The target is a PadR family transcriptional regulator from Pseudoflavonifractor.

Target sequence: MSEELVKSTGKKKTSTSPEGLEENLKKGITELLVLFLLREKEMYINEMTETLAERSGGRLNVSFPYAIIYRLLDAHFIELGDKRMAPDGRRRQYYRTTEKGNVYLNDLLVVLDRFMGGVYQILDWKAGETHAQSLPSKMAVSEEGEEISGLLPVRT

Starting minibinder: QKVTKSQIKKIIKKVAKAIKKLKAALENNADDDDKDELDQDLHALVREAYRLLKQYEKENGIDDAVDQFVDWMYTPDGDPDDFDLSSLQ

This is the structural model for those sequences.
């Protein structure tokens, strides 16, 4: 029964699923976005995740980015700033980019721009339009009275 | 003394347990001080896991243990048995 595939024993298959795609996209983009935020100003870790969630309209929720932060520190793309009182009333470790990190971020932005440009061209996505919907099958089978030929590009 | 696969498995289990505790606290709307304490506990465990994995890489001439740990941290359920120790040679 397909229900058992949906309720698999507490372990999600990450390949061939929407959730797996989202995880892979997060893995690929989170370091870039963290570097981008830190180039703007110094932040503590919870500030980074809160800012990503806020600026993405709740679409990008990165839980527990600590391992990414240590990988960026280890590569010398970011460094420790001061430990100081944050607005939430707690002493927090702040982080900032290095010059090496800023160069790396620029390289990553070039890669992302080229990659997304190719994806948008294949998908025929246009800037400023909503692309989250697949073609609504009911509206694609337009009402006879409507099909209003004006819905089709008919210029010749 | 060298870092063993047993030490890595143990710290990964601790990280997974700390993730579960923090997720439960978030779901139950625990007060902010309790959530922050659990968050700081998780942070410390991830720092230690990262340190052990970097040392293991250096000691064994491999370069992918940390990347595997970072990838594992994105797994929604964080099952410690899903961390692939076989790749750590």
């Amino acid at each position: 029964m397909s229900e058992e595939l949906v309720k698999s024993t507490g372990k999600k298959k990450t390949s061939t699923s929407p959730e797996g795609l989202e995880e892979n996209l997060k893995k690929g983009i989170t370091e870039l976005l963290v570097l981008f935020l830190l180039r703007e100003k110094e932040m503590y870790i919870n500030e980074m995740t809160e800012t990503l969630a806020e600026r993405s309209g709740g679409r990008l929720n990165v839980s527990f980015p600590y391992a990414i932060i240590y990988r960026l520190l280890d590569a010398h793309f970011i460094e420790l700033g001061d430990k100081r009182m944050a607005p939430d009333g707690r002493r927090r470790q702040y982080y900032r980019t290095t010059e090496k990190g800023n160069v790396y971020l620029n390289d990553l932005l070039v890669v992302l721009d080229r990659f997304m440009g190719g994806v948008y061209q294949i998908l025929d996505w246009k800037a400023g339009e909503t692309h989250a919907q697949s073609l609504p099958s009911k509206m694609a089978v337009s009402e006879e009275g409507e099909e209003i030929s004006g819905l089709l590009p008919v210029r010749t | 003394q060298k870092v063993t696969k047993s030490q890595i498995k143990k710290i990964i289990k601790k990280v997974a347990k700390a993730i579960k505790k923090l997720k439960a606290a978030l779901e139950n709307n625990a007060d902010d001080d309790d959530k922050d304490e659990l968050d700081q506990d998780l942070h410390a465990l991830v720092r230690e896991a990262y340190r052990l994995l970097k040392q293991y890489e250096k000691e064994n001439g491999i370069d992918d243990a940390v990347d595997q740990f970072v990838d594992w941290m994105y797994t929604p359920d964080g099952d410690p048995d899903d961390f692939d120790l076989s790749s750590l040679q």

All structures and binding changes here come from computational prediction, not measurement.

Would swapping the binder's glutamine 40 to glutamate and histidine 43 to methionine help or hurt the predicted interaction? Hurt, so the starting design stays. In helix 2, His43 lies against the target's Tyr66 and Tyr70, hydrogen bonding to the latter. Met43 rests against Ile45 and Tyr66, holding Tyr70 only through a backbone hydrogen bond. Position 40 loses its faint touch on the target's Arg92. Either swap could be responsible.

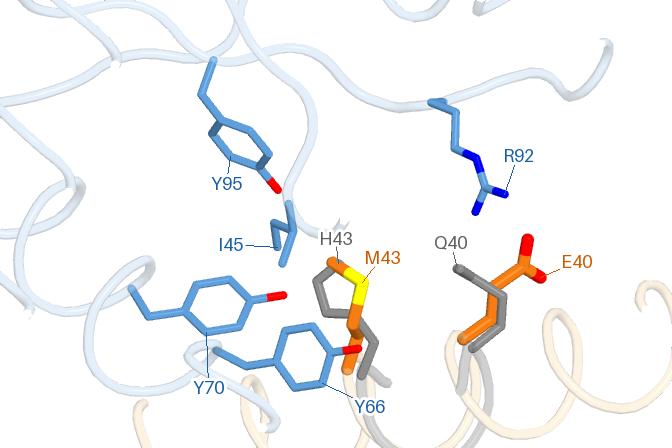
Histidine 43 to methionine and glutamine 40 to glutamate near the target's Ile45, Tyr66, Tyr70 and Arg92, with old side chains gray, new ones orange and target residues blue. Throughout, dashed lines are the polar contacts of just the one model drawn; the text follows the consensus of the predictions, so the two can differ.

Does the binder gain or lose predicted affinity with aspartate 36 to glutamate, histidine 43 to leucine, arginine 47 to phenylalanine and tyrosine 74 to leucine? It loses a great deal. The original residues reach the target's Arg90, Arg92, Tyr66, Tyr70 and the patch around Lys27. The variant cannot be placed reliably, so no single swap can be blamed.

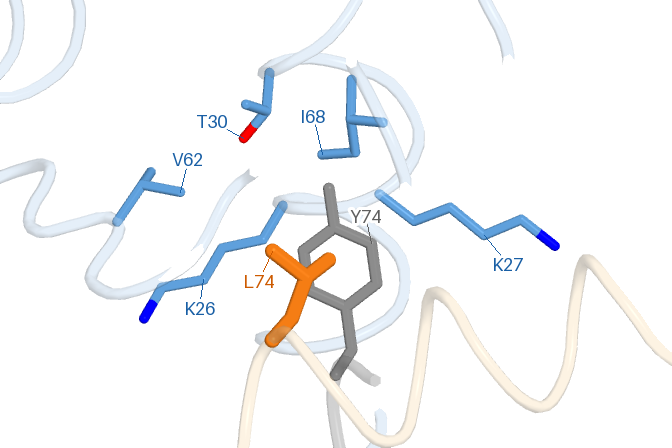
Tyrosine 74 to leucine beside the target's Lys26, Lys27, Thr30 and Ile68.

What happens to modelled binding with the binder's phenylalanine 69 to leucine and valine 70 to alanine? It likely drops sharply. Both helix 3 residues cover the target's Ala67, and Val70 also meets Arg71. No dependable complex emerges, perhaps because smaller side chains leave too much space around the tiny alanine.

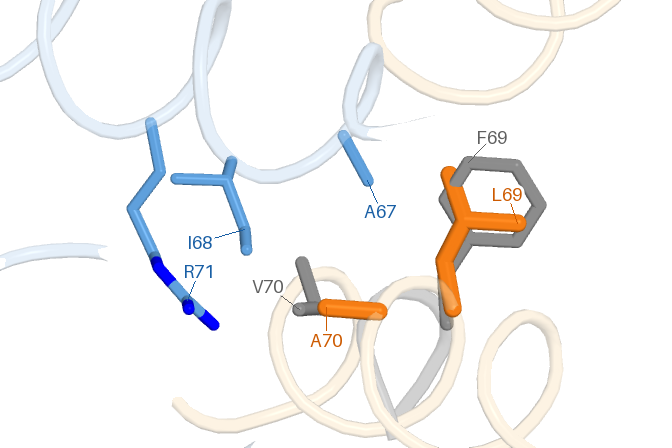
Valine 70 to alanine and phenylalanine 69 to leucine near the target's Ala67, Ile68 and Arg71.

How do the binder swaps lysine 23 to leucine, arginine 47 to methionine, tyrosine 50 to phenylalanine and valine 70 to leucine affect predicted binding? Negatively, most likely. Leu23 and Met47 keep their target partners, Phe64 and Tyr70. Lacking a hydroxyl, Phe50 loses the hydrogen bond to the target's Asp74, while Leu70 leaves Ala67 for Tyr70. The whole binder also shifts, obscuring the cause.

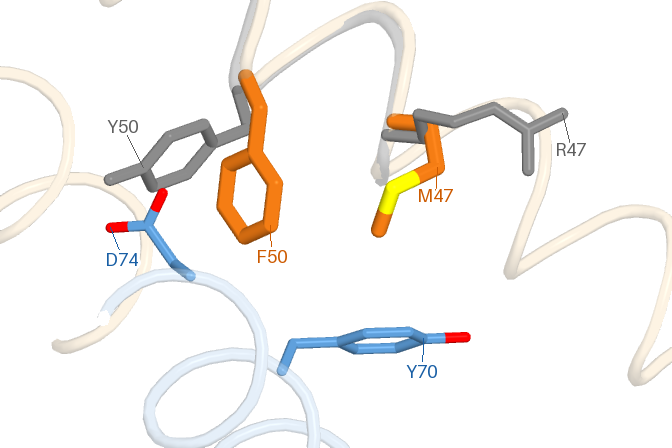
Tyrosine 50 to phenylalanine and arginine 47 to methionine by the target's Tyr70 and Asp74, with the old binder laid onto the new pose.

Is binding predicted to be tighter or looser after the binder's leucine 42 to methionine and proline 76 to leucine? Looser. Met42 meets the target's Phe64 and Tyr66 just as leucine does, while loop position 76 moves from the target's Glu23 to Phe64. The contacts offer no clear explanation, though losing a rigid proline may loosen the loop.

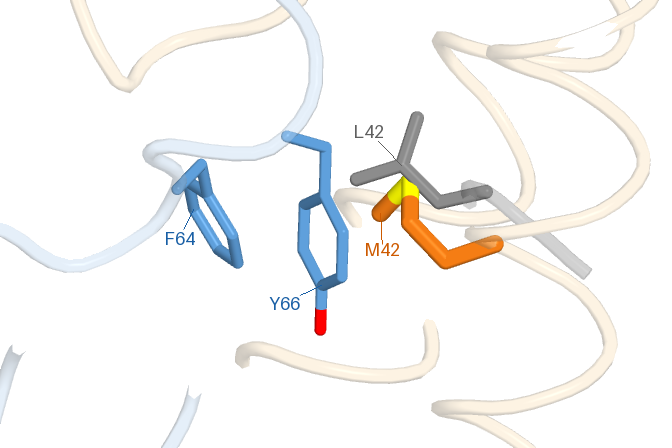
Leucine 42 to methionine against the target's Phe64 and Tyr66.

Would the binder's aspartate 36 to glutamate and serine 86 to aspartate help or hurt in the model? Help, and this becomes the best design so far. Glu36, in helix 2, keeps the salt bridges to the target's Arg90 and Arg92, and loop position 86 makes no lasting contact either way. Glutamate's longer reach or the added negative charge may suit these arginines, but the unchanged contacts cannot settle it.

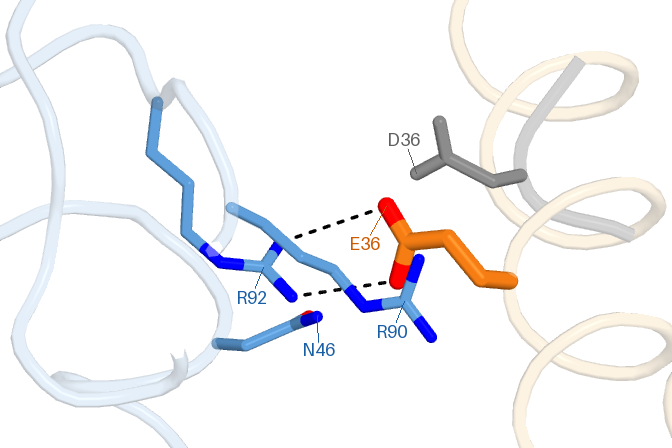
Aspartate 36 to glutamate near the target's Asn46, Arg90 and Arg92.

Does that binder gain or lose computed affinity with glutamine 1 to glycine and histidine 43 to methionine? It loses heavily. Position 1 has no stable contact before or after. Met43 still touches the target's Tyr66 and Tyr70, but the hydrogen bond to Tyr70 disappears, and the binder's Tyr74 leaves the target's Lys26. Methionine is the likelier cause, though it is not tested alone.

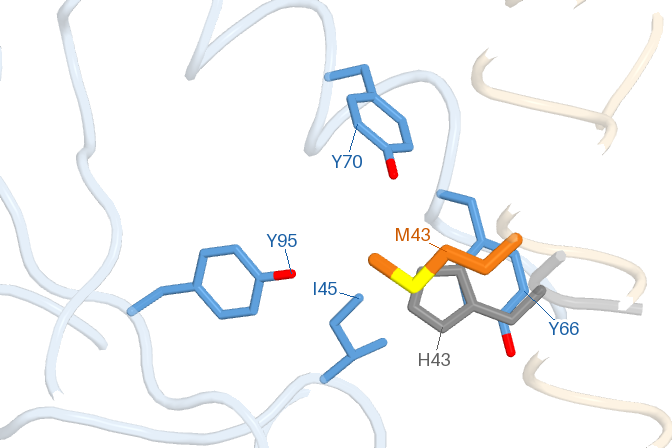
Histidine 43 to methionine beside the target's Tyr66 and Tyr70.

What happens to predicted binding with the binder's lysine 23 to asparagine, aspartate 33 to leucine, tyrosine 50 to phenylalanine and lysine 54 to phenylalanine? It likely falls steeply, and the binder's placement becomes uncertain. Leu33 cannot form a salt bridge with the target's Arg90, and the phenylalanines cannot replace the hydrogen bond and salt bridge to its Asp74. These charged sites probably need polar partners.

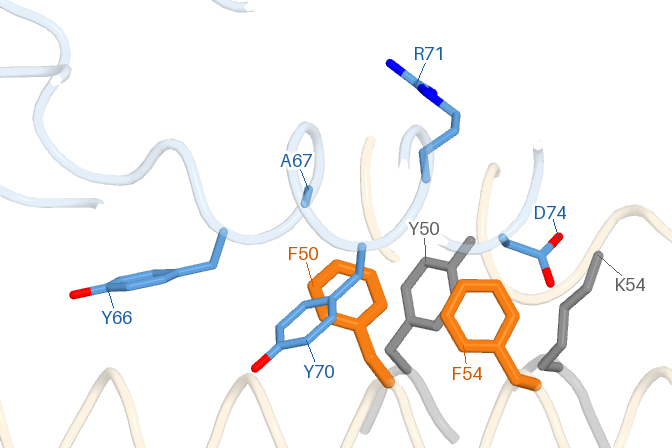
Tyrosine 50 to phenylalanine and lysine 54 to phenylalanine near the target's Tyr70, Arg71 and Asp74.

How would you describe the computed impact of the binder's leucine 42 to isoleucine, valine 46 to isoleucine, arginine 47 to valine and aspartate 84 to tyrosine? Strongly negative, most likely. Positions 42, 46 and 47 face the target's Phe64, Tyr66, Ala67 and Tyr70, while Asp84 only grazes the target. Side chains that branch near the backbone may strain helix 2 or fit poorly here, but without a trustworthy structure this is conjecture.

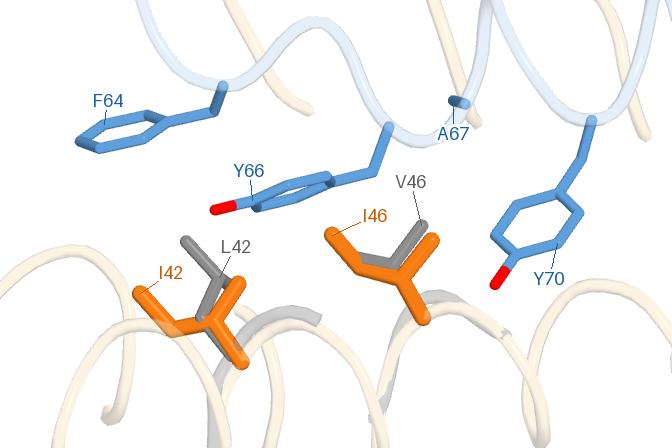
Valine 46 to isoleucine and leucine 42 to isoleucine by the target's Phe64, Tyr66 and Ala67, with the variant laid onto the earlier design's pose.

Tighter or looser predicted binding after the binder's proline 76 to threonine and aspartate 79 to phenylalanine? Much looser. Pro76 brushes the target's Glu23, and neither new residue holds on to the target. So small a contact change does not explain the drop; the loop's shape may matter.

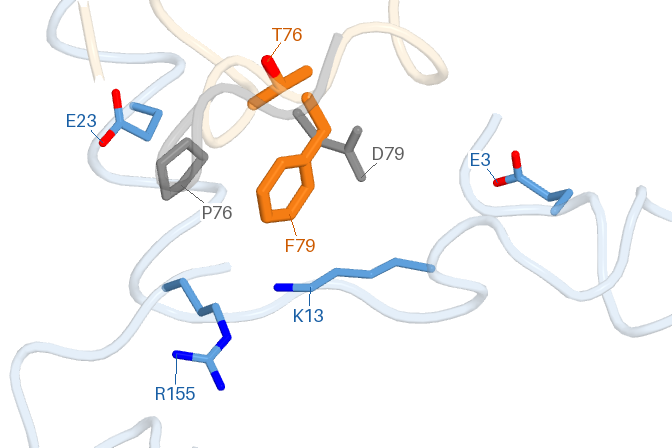
Aspartate 79 to phenylalanine and proline 76 to threonine, with the target's Glu3, Lys13, Glu23 and Arg155.

Would the binder's glutamate 36 to aspartate, histidine 43 to methionine, aspartate 67 to asparagine and proline 76 to alanine help or hurt modelled binding? Hurt, and badly. As the binder shifts, Asp36 loses the target's Arg92, Met43 lacks the hydrogen bond to its Tyr70, and Ala76 leaves its Glu23. Neutral Asn67 offers the target's Arg71 a hydrogen bond in place of a salt bridge. These losses plausibly add up.

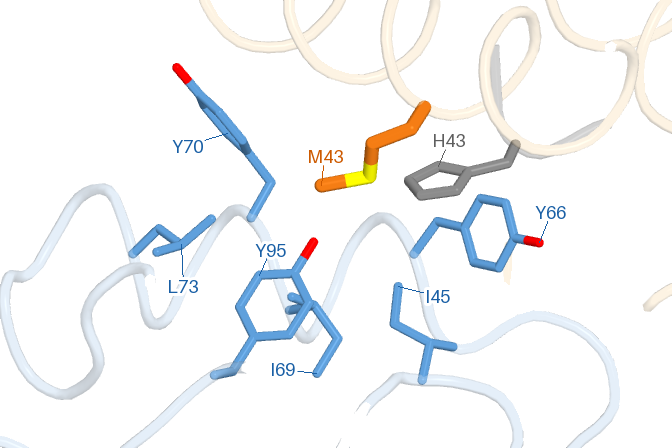
Histidine 43 to methionine among the target's Ile45, Tyr66, Ile69 and Tyr70.

Is affinity expected to rise or fall with the binder's aspartate 39 to glutamate, histidine 43 to arginine, tyrosine 74 to leucine and aspartate 82 to leucine? It rises, making this the best design so far. Glu39 keeps the hydrogen bond to the target's Tyr66, and Arg43 lies along that ring, with a backbone hydrogen bond to Tyr70. Leu74 gives up the target's Lys26 and Thr30 but keeps Lys27 and Ile68, and Leu82 settles against its Lys12. The binder's Val46, Val70 and Met73 also gain contacts, suggesting a snugger nonpolar fit, though the credit belongs to the set.

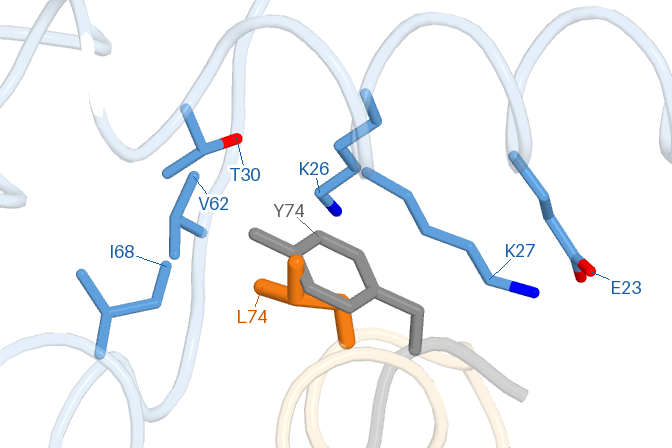
Tyrosine 74 to leucine near the target's Lys26, Lys27, Thr30 and Ile68.

What happens to computed binding with the binder's arginine 43 to threonine and proline 76 to aspartate? It likely goes far down. Thr43 still touches the target's Tyr66, but the backbone hydrogen bond to Tyr70 goes, as does the bond between binder Glu39 and Tyr66. Asp76 loses contact with the target's Glu23, whose like charge may repel it.

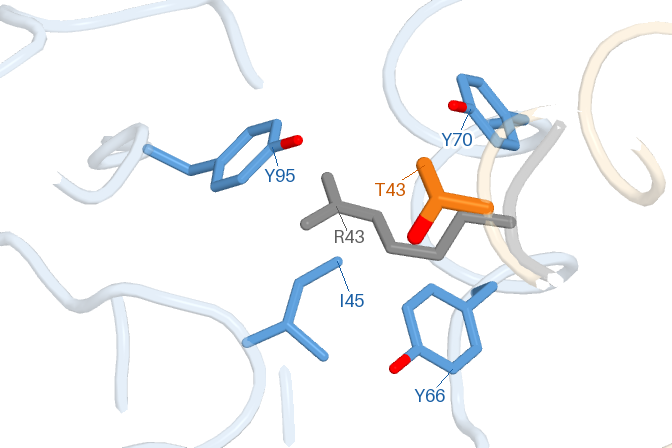
Arginine 43 to threonine by the target's Tyr66 and Tyr70.

How do the binder's arginine 43 to methionine and arginine 47 to lysine affect predicted binding? Negatively, most likely. Met43 touches the target's Tyr66, Ile69 and Tyr70 without a hydrogen bond, and Lys47 stays against Tyr70. Binder Asp33 and Glu36 lose salt bridges to the target's Arg90 and Arg92 respectively, although Asp32 gains one to Arg90. Broader nonpolar contact apparently does not compensate.

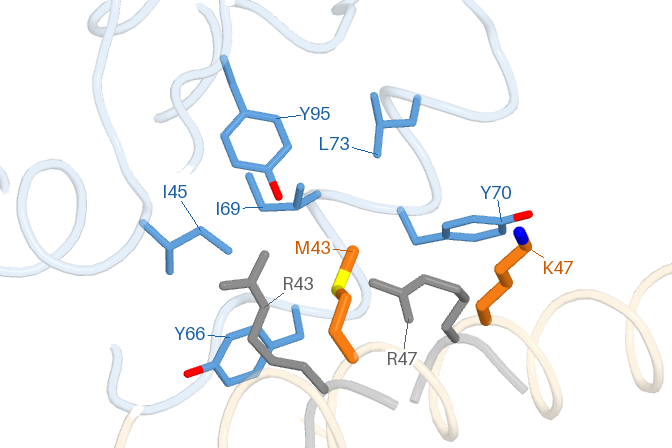
Arginine 43 to methionine and arginine 47 to lysine near the target's Tyr66, Ile69 and Tyr70.

Tighter or looser modelled binding after the binder's lysine 35 to glutamate and arginine 51 to glutamine? Looser. Neither original helix 2 residue has a lasting target contact, and Glu35 only skims the target's Arg90. Binder Asp33 and Glu36 again lose those salt bridges, perhaps because another acid crowds an already negative stretch.

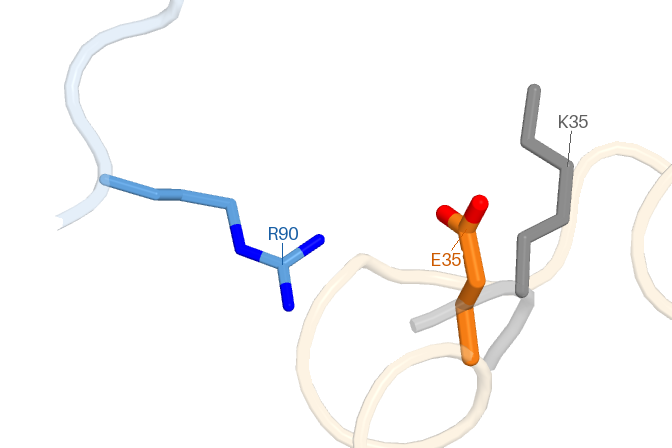
Lysine 35 to glutamate near the target's Arg90.

The best design overall comes from the twelfth trial and is predicted to bind far better than the start. It carries Glu36 and Asp86 from the sixth trial, plus Glu39, Arg43, Leu74 and Leu82.

Final sequence: QKVTKSQIKKIIKKVAKAIKKLKAALENNADDDDKEELEQDLRALVREAYRLLKQYEKENGIDDAVDQFVDWMLTPDGDPDLFDLDSLQ

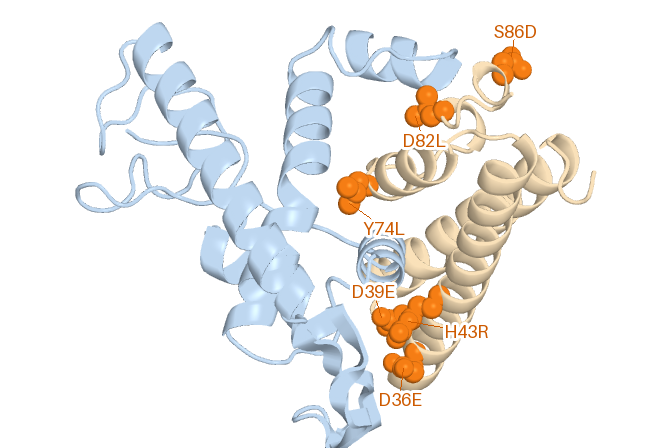
The whole final complex, with the target pale blue, the binder pale orange and side chains that differ from the start as orange spheres.

The predictions favor a nonpolar center ringed by polar partners. Binder Ile19, Leu22, Lys23 and Leu42 cover the target's Phe64, while Val46, Phe69, Val70 and Met73 surround its Ala67. Leu74 suits the target's Lys27 and Ile68, and Leu82 its Lys12. The target's Tyr66 and Tyr70 take Glu39, Arg43 and Arg47. Acids at binder positions 33, 36 and 67 meet the target's Arg90, Arg92 and Arg71, and Tyr50 and Lys54 hold its Asp74.

The predictions disfavor methionine, leucine or threonine at binder position 43, smaller side chains at 69 and 70, removing the polar partners of the target's Asp74, and replacing Arg47 or Pro76. Because every trial combines swaps, these preferences remain inferences.